Substitutions in a minibinder against ribosome-recycling factor

The starting design is a 64-residue minibinder that rests two helices against ribosome-recycling factor from Candidatus Berkelbacteria. The target sequence shown may be just one domain of that protein.

Target: MEDPMLDKIIKDTRPKMEQAIDHFAQDIKSIHTGRSSASLVEDITVNHYNAMMPIKQVATITVPDANIIVVTPWDKGALQPIETAIRESGLQISPVNDGTAIRLVLPPMSTERRTELTKIIQKKAEEVRIALRTVREDAWKEVQRLEKANQITQDDKYRGEEQLNKMTSELNKKVDQIARHKETEIMSV

Starting design: MSEERREEIRRIIAAIENIEALVVERIREVEESGGPDAEEQLAYLRQGLETLAANRAKYQRLLQ

The two are predicted to dock like this:
Amino acid sequence: MEDPMLDKIIKDTRPKMEQAIDHFAQDIKSIHTGRSSASLVEDITVNHYNAMMPIKQVATITVPDANIIVVTPWDKGALQPIETAIRESGLQISPVNDGTAIRLVLPPMSTERRTELTKIIQKKAEEVRIALRTVREDAWKEVQRLEKANQITQDDKYRGEEQLNKMTSELNKKVDQIARHKETEIMSV
Amino acid sequence: MSEERREEIRRIIAAIENIEALVVERIREVEESGGPDAEEQLAYLRQGLETLAANRAKYQRLLQ
Repeated sequence: MEDPMLDKIIKDTRPKMEQAIDHFAQDIKSIHTGRSSASLVEDITVNHYNAMMPIKQVATITVPDANIIVVTPWDKGALQPIETAIRESGLQISPVNDGTAIRLVLPPMSTERRTELTKIIQKKAEEVRIALRTVREDAWKEVQRLEKANQITQDDKYRGEEQLNKMTSELNKKVDQIARHKETEIMSV
Repeated sequence: MSEERREEIRRIIAAIENIEALVVERIREVEESGGPDAEEQLAYLRQGLETLAANRAKYQRLLQ
């Protein structure tokens, strides 16, 4: 027999953990891997006409060379908003605005730079693991409150703990997969 | 869907409509000037309008 109050806590917890993972995935997506691709910039959000939209919705993105990305908006008024969004994205590449398009030249990546970026990825992964632990702890406190108030049984509390631990382990594994994939991309160039 | 999210989507639709209007104006300017790259520029701008319209329709369906 499933308890509806316990099930609500569990159901509400997963989206919070997934949101933290999504923010992590976006953070490391901006880390330059030494390969030009539209994916490096396409999801950066731009404030244009008082609306936040991904770059791909206001511009064509082309990759004319292995180390060059060109962003050509259909509306020239988006040039400065796109330039600003790229500068603020943490990409660490200075965009060049020629009045028609924004050009990004990716610098070659040394072994020393690759090692530095790997350490940054590991730090960001640890930060998200801490965030997942905090979300789990908050949910666990709520389960404990319900049991102390006799709104769920002791067996329900232990089942909730097991479900929260399984969820956290699953999502930490996803964090590890995302981090290892990015590290592999950086080291393979 | 919350009213805050609905209002955000309405702003996006309005922004797309503003961009569409500017692209239409740009098309007219290119047609009148007739520079050496006019045909290529027009093809690019018309493709942009198609993409913008498709994106606008997507957001409009979310409001249904």

On the binder's first helix, I12 and A15 lie against target M53. Binder A15, N18, I19 and L22 gather around Y49, in a target loop, with I19 also reaching H48. Another target loop supplies W74, which meets V23 from the first helix and Y44, T51 and L52 from the second. Binder Y44 also touches target T60 and T72, hydrogen-bonding to the T72 backbone. Farther along, binder N55 and Y59 contact Q57 in a target helix, Y59 through a hydrogen bond.

Every structure and binding outcome here is computed, and none has been measured. Each trial alters the running best, initially the starting design, and is compared with it. All substitutions are in the binder.

1. Q: What does Q41R, in the second helix, do to binding? A: It is expected to reduce affinity. Binder Q41 has no consistent contact with the target, yet with a longer, positively charged arginine there, the complex can no longer be modelled with confidence. The contacts offer no explanation, and the starting design remains the running best.

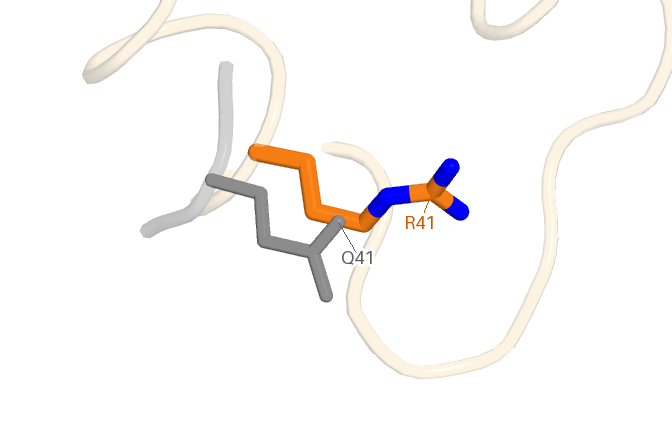
The Q41R site, with the old side chain gray and the new one orange; target residues, blue in the close-ups, are too distant to appear here. Throughout, dashed lines are the polar contacts of just the one model drawn; the text follows the consensus of the predictions, so the two can differ.

2. Q: How does the design respond to N18R, in the first helix? A: Affinity is expected to rise greatly. Arginine lies against target Y49, as asparagine did, and binder R11 gains a hydrogen bond to the backbone of target N50. Arginine's long stem and flat, charged tip suit an aromatic neighbor, and may settle the helix where R11 can reach the loop. N18R is carried forward.

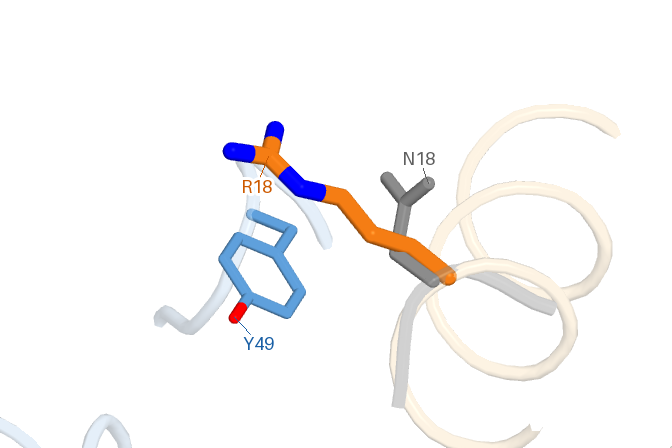
N18R beside target Y49.

3. Q: What follows from I16L/G48I, one substitution in each helix? A: The pair is expected to reduce affinity sharply. Beforehand, binder I16 only grazes target M53, and binder G48 only grazes W74. Afterward, the binder has no reliable placement. A branched side chain in place of glycine might crowd W74, but the effect of reshaping position 16 cannot be separated from this. Neither is kept.

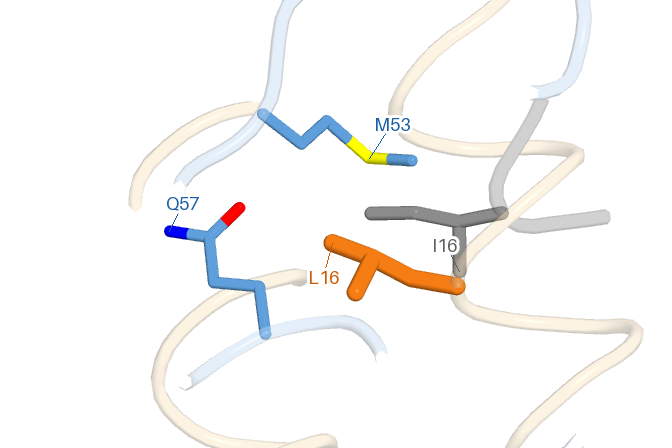
I16L, from I16L/G48I, with target M53 and Q57.

4. Q: What happens with R18Y, which puts an aromatic ring in the first helix? A: A large reduction in affinity is expected. Tyrosine still sits against target Y49, but the hydrogen bond from binder R11 to the N50 backbone disappears. Asparagine, arginine and tyrosine all touch Y49, so contact alone does not seem sufficient; arginine's flexibility or charge may be what matters. R18 stays.

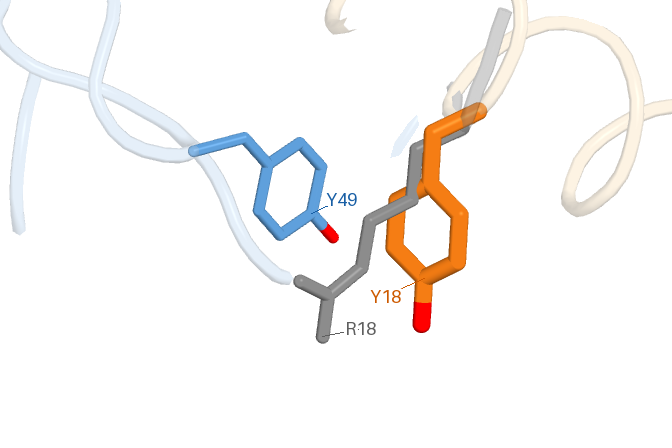
R18Y next to target Y49.

5. Q: What is the effect of I19V, which removes one carbon from a first-helix side chain? A: It is expected to reduce affinity severely. Binder I19 nestles against target H48 and Y49, whereas the valine variant yields no trustworthy model of the complex. The shorter side chain plausibly leaves a gap against those rings. I19 is retained.

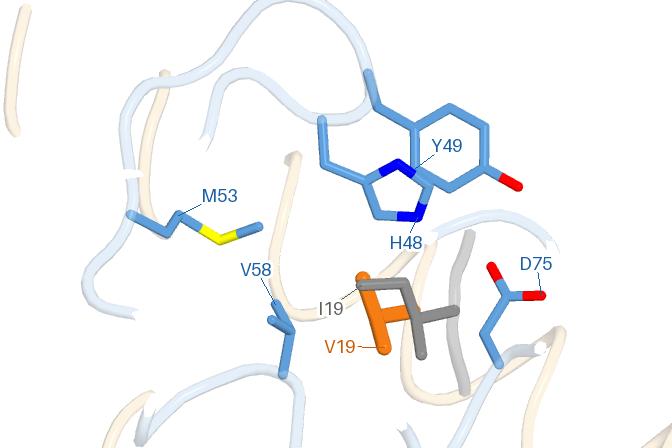
I19V among target H48, Y49, M53, V58 and D75.

6. Q: How does L22N/A38R, spanning both helices, fare? A: Together these substitutions are expected to enhance affinity. Binder L22 offers only nonpolar contact to target Y49, while N22 hydrogen-bonds to Y49 and D75 and also rests against D75. A small amide suits a spot bordered by a hydroxyl and a carboxylate. Position 38 makes no lasting target contact as either alanine or arginine. The new bonds are a plausible cause, but neither substitution is tested alone. Both enter the running best.

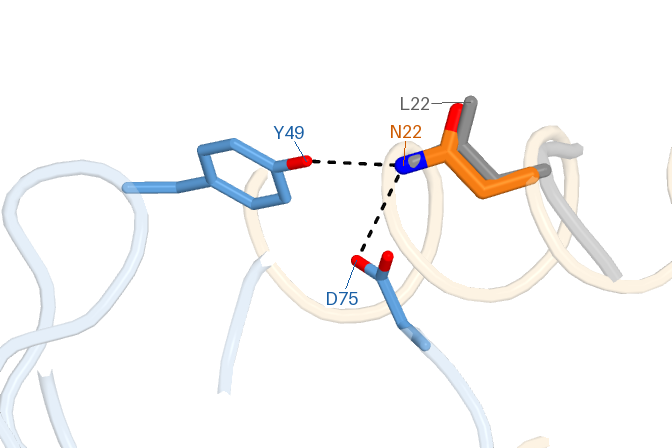
L22N, from L22N/A38R, with target Y49 and D75.

7. Q: What comes of R18E/Y44G, a charge reversal paired with removal of a side chain? A: Affinity is expected to fall steeply. Binder R18 had lain against target Y49, while binder Y44 had touched T60, T72 and W74 and hydrogen-bonded to T60 and the T72 backbone. Neither replacement holds a contact, and the binder adopts a different pose. Glutamate may be a poor partner for the Y49 ring, and glycine may loosen the second helix, but their shares are unknown. Both are discarded.

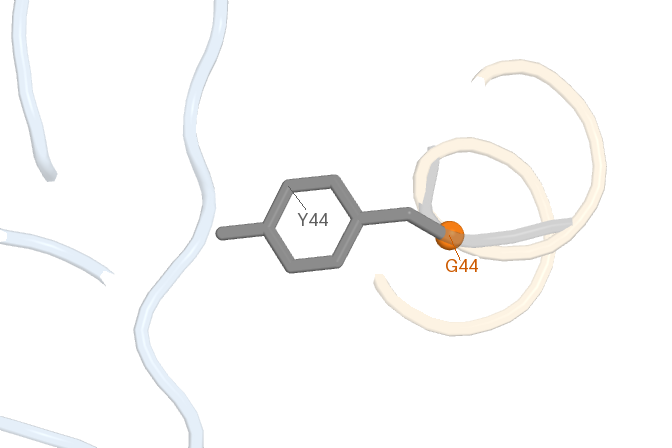
Y44G, from R18E/Y44G, with the old binder superimposed on the new pose and no target residue near enough to draw.

8. Q: Where does I19E, in the first helix, leave the design? A: It is expected to reduce affinity drastically. In place of isoleucine's contacts with target H48 and Y49, there is no dependable binding arrangement at all. Burying a carboxylate in a spot that held a hydrocarbon is probably costly, and the nearby target D75 could add repulsion. The running best is unchanged.

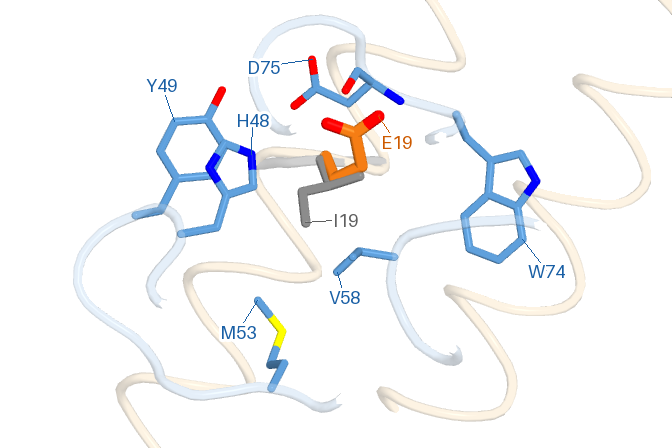
I19E, with the variant overlaid on the earlier design's pose, amid target H48, Y49, M53, V58, W74 and D75.

9. Q: And I19A, at the same position? A: Here too, a large drop in affinity is expected. Alanine loses isoleucine's hold on target H48 and only brushes Y49 and D75. Binder R18 gains a hydrogen bond to the Y49 backbone, but binder N55 leaves Q57, and binder R26 comes close to the similarly positive target K76. The binder seems to shift around an underfilled site, and the added bond does not compensate. I19 stays.

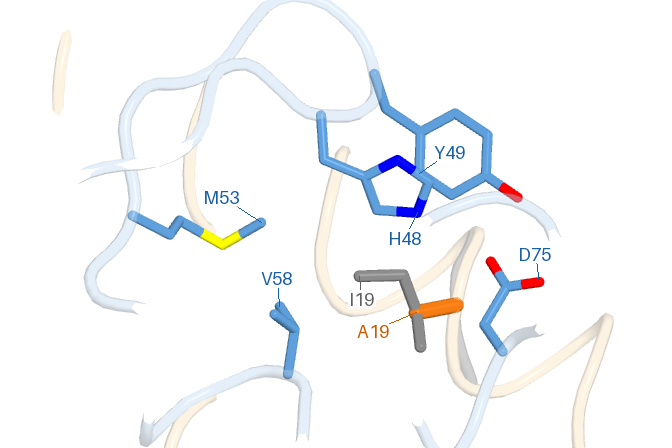
I19A surrounded by target H48, Y49, M53, V58 and D75.

10. Q: What does Y44I, in the second helix, bring? A: This substitution is expected to enhance affinity. Tyrosine's hydrogen bonds to target T60 and the T72 backbone vanish, and isoleucine only skims T60 and W74. However, neighboring binder L45 now settles against W74. Removing the bulky ring may let the helix fit the tryptophan better, which would outweigh the lost bonds. Y44I joins the running best.

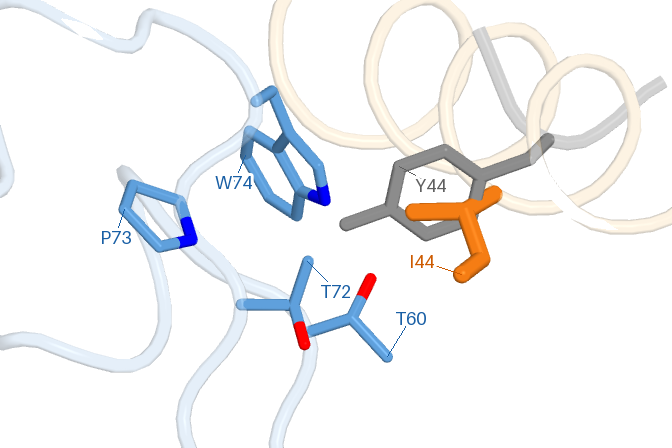
Y44I near target T60, T72, P73 and W74.

11. Q: How does N55M, later in the second helix, affect binding? A: Expected affinity goes down. Both side chains lie against target Q57, so the contacts do not reveal why. A short amide may simply be a better neighbor for a polar glutamine than a long, nonpolar methionine is. N55 is retained.

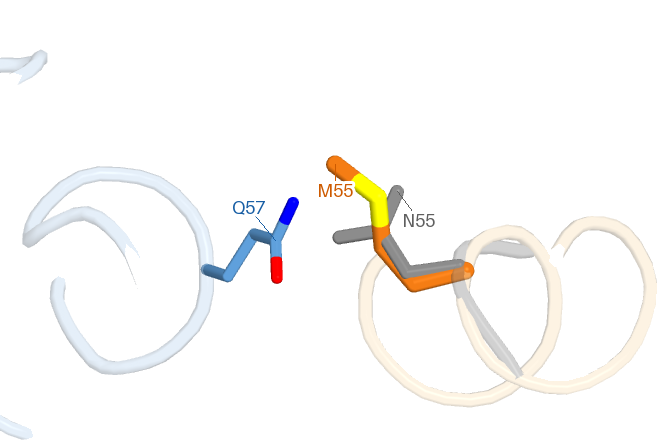
N55M beside target Q57.

12. Q: What results from I12N/L52I, one substitution per helix? A: The combination is expected to reduce affinity. Binder I12 sits firmly on target M53, while N12 makes only glancing contact with A51, M52 and M53. Binder position 52 meets W74 as either leucine or isoleucine, and the R11 bond to the N50 backbone is lost. An amide is probably a poor match for this nonpolar stretch of strand, although L52I may also contribute. Neither is kept.

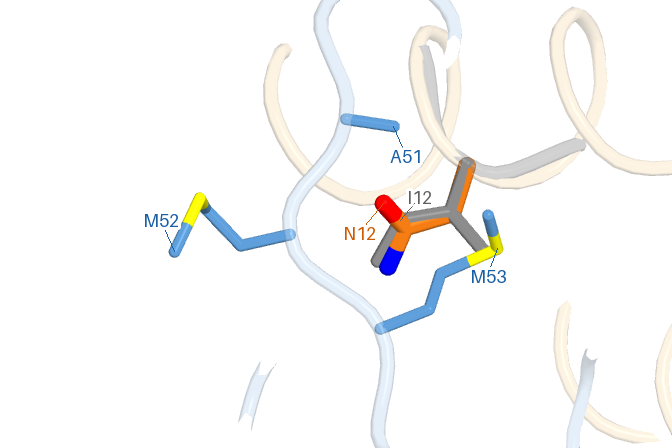
I12N, from I12N/L52I, alongside target A51, M52 and M53.

13. Q: What is the outcome of N22Y/L52R, which enlarges a side chain on each helix? A: It is expected to reduce affinity heavily. Binder N22 had hydrogen-bonded to target Y49 and D75, and binder L52 had leaned on W74; now the prediction finds no convincing way to dock the binder. Tyrosine may be too big for the asparagine's place, and arginine brings charge into a nonpolar contact. Either could be responsible, and both are dropped.

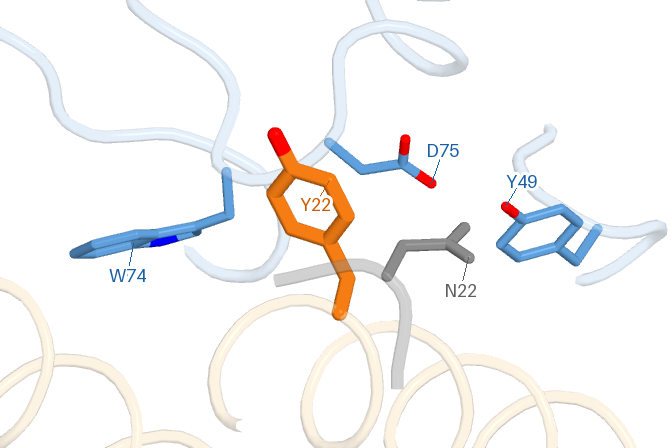
N22Y, from N22Y/L52R, with target Y49, W74 and D75.

14. Q: How do the two conservative substitutions in I19L/Y59F play out? A: Affinity is expected to decline. Binder L19 keeps target H48 and Y49 and adds M53 and D75, but binder A15 loses Y49 and R11 loses its bond to the N50 backbone. Lacking a hydroxyl, binder F59 cannot hydrogen-bond to Q57 and hardly reaches it. Leucine's different branching may nudge the first helix, though the missing hydroxyl could matter as much. The running best keeps I19 and Y59.

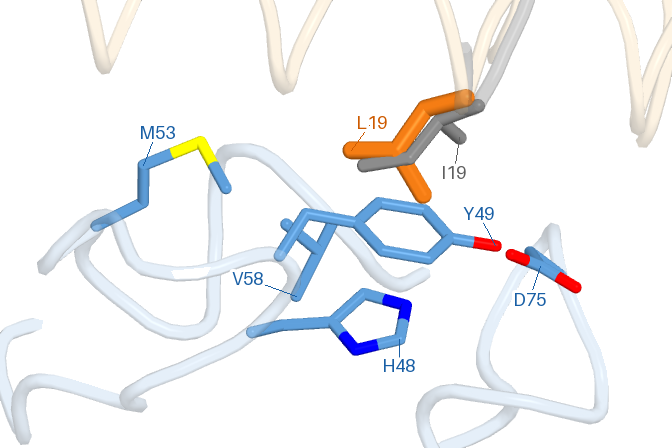
I19L, from I19L/Y59F, among target H48, Y49, M53, V58 and D75.

15. Q: What about I44V, in the second helix? A: Affinity is expected to stay about the same. Like isoleucine, valine makes only faint contact with target T60 and W74. The extra carbon appears to do little, consistent with position 44 mainly needing to leave room near the tryptophan. I44 remains in the running best.

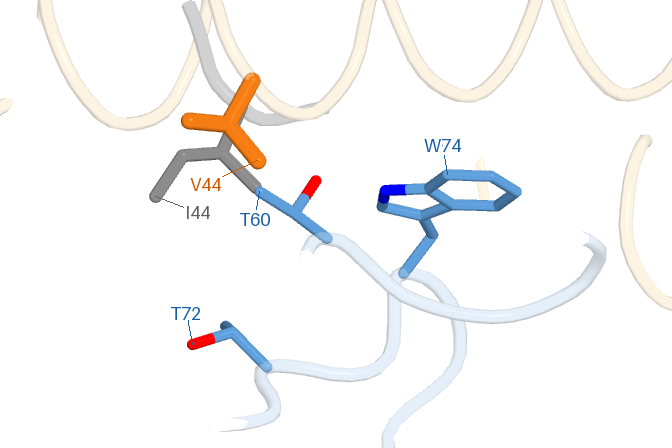
I44V near target T60, T72 and W74.

16. Q: What does A15V do in the first helix? A: It is expected to reduce affinity. Valine keeps alanine's contacts with target Y49 and M53 and adds A51, while binder I16 now presses on M53. In exchange, binder I19 loses Y49 and R11 loses its bond to the N50 backbone. The added bulk may wedge the helix away from the Y49 loop. A15 stays.

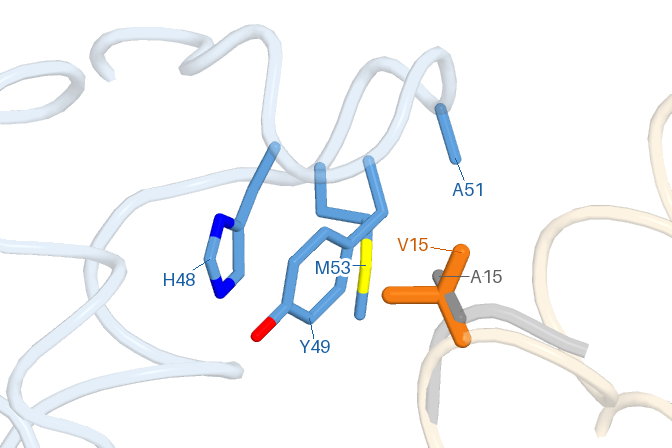
A15V with target H48, Y49, A51 and M53.

17. Q: How does V23F, also in the first helix, turn out? A: A major reduction in affinity is expected. Binder V23 fits against target W74, but with phenylalanine the complex has no credible modelled arrangement. Aromatic rings often pair well, yet there may be too little space here for a second one. V23 is retained.

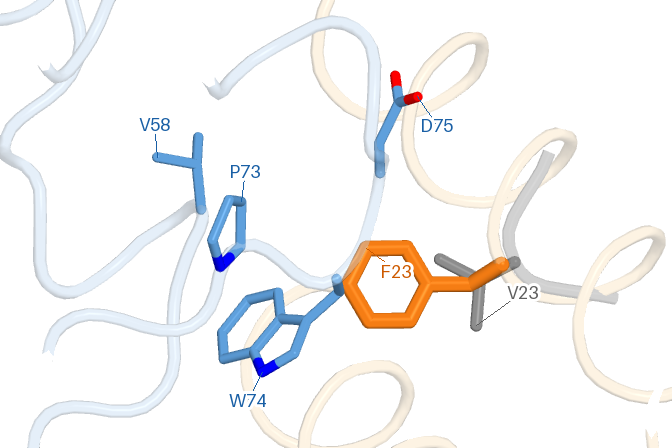
V23F, with the variant overlaid on the earlier design's pose, near target V58, P73, W74 and D75.

The overall best design is the one from trial 10, carrying N18R/L22N/A38R/Y44I. Its interface is modelled with confidence, and it is expected to bind much more tightly than the starting design.

Final design: MSEERREEIRRIIAAIERIEANVVERIREVEESGGPDREEQLAILRQGLETLAANRAKYQRLLQ

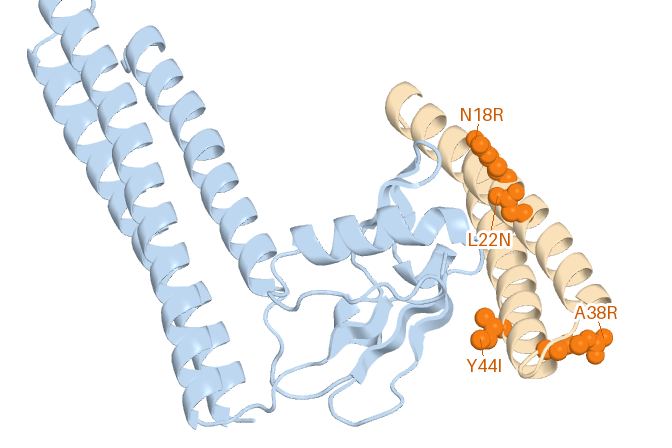
The whole final complex, with the target pale blue, the binder pale orange and the side chains that differ from the start as orange spheres.

Around target H48, Y49 and M53, the predictions favor a closely fitted first helix: isoleucine at binder position 19, a small alanine at 15, arginine at 18 and, less certainly, a nonpolar residue at 12. They also favor keeping the hydrogen bond from binder R11 to the target N50 backbone, whose loss repeatedly accompanies lower expected affinity. Between target Y49 and D75, they point to a small hydrogen-bonding residue such as N22, though it is introduced only together with A38R.

Around target W74, the predictions favor aliphatic contact from binder V23, L45 and L52, supported by T51, with isoleucine or valine rather than tyrosine at 44. At target Q57, they lean toward the polar N55 and Y59. They disfavor shrinking or charging position 19, adding bulk at 15 or 23, and placing tyrosine at 18 or arginine at 41. Bulk at 22 or 48, arginine at 52, glutamate at 18 and glycine at 44 are suspect on the evidence of paired substitutions only. Overall, the modelled target rewards a good fit around Y49 and W74 more than it rewards extra contacts.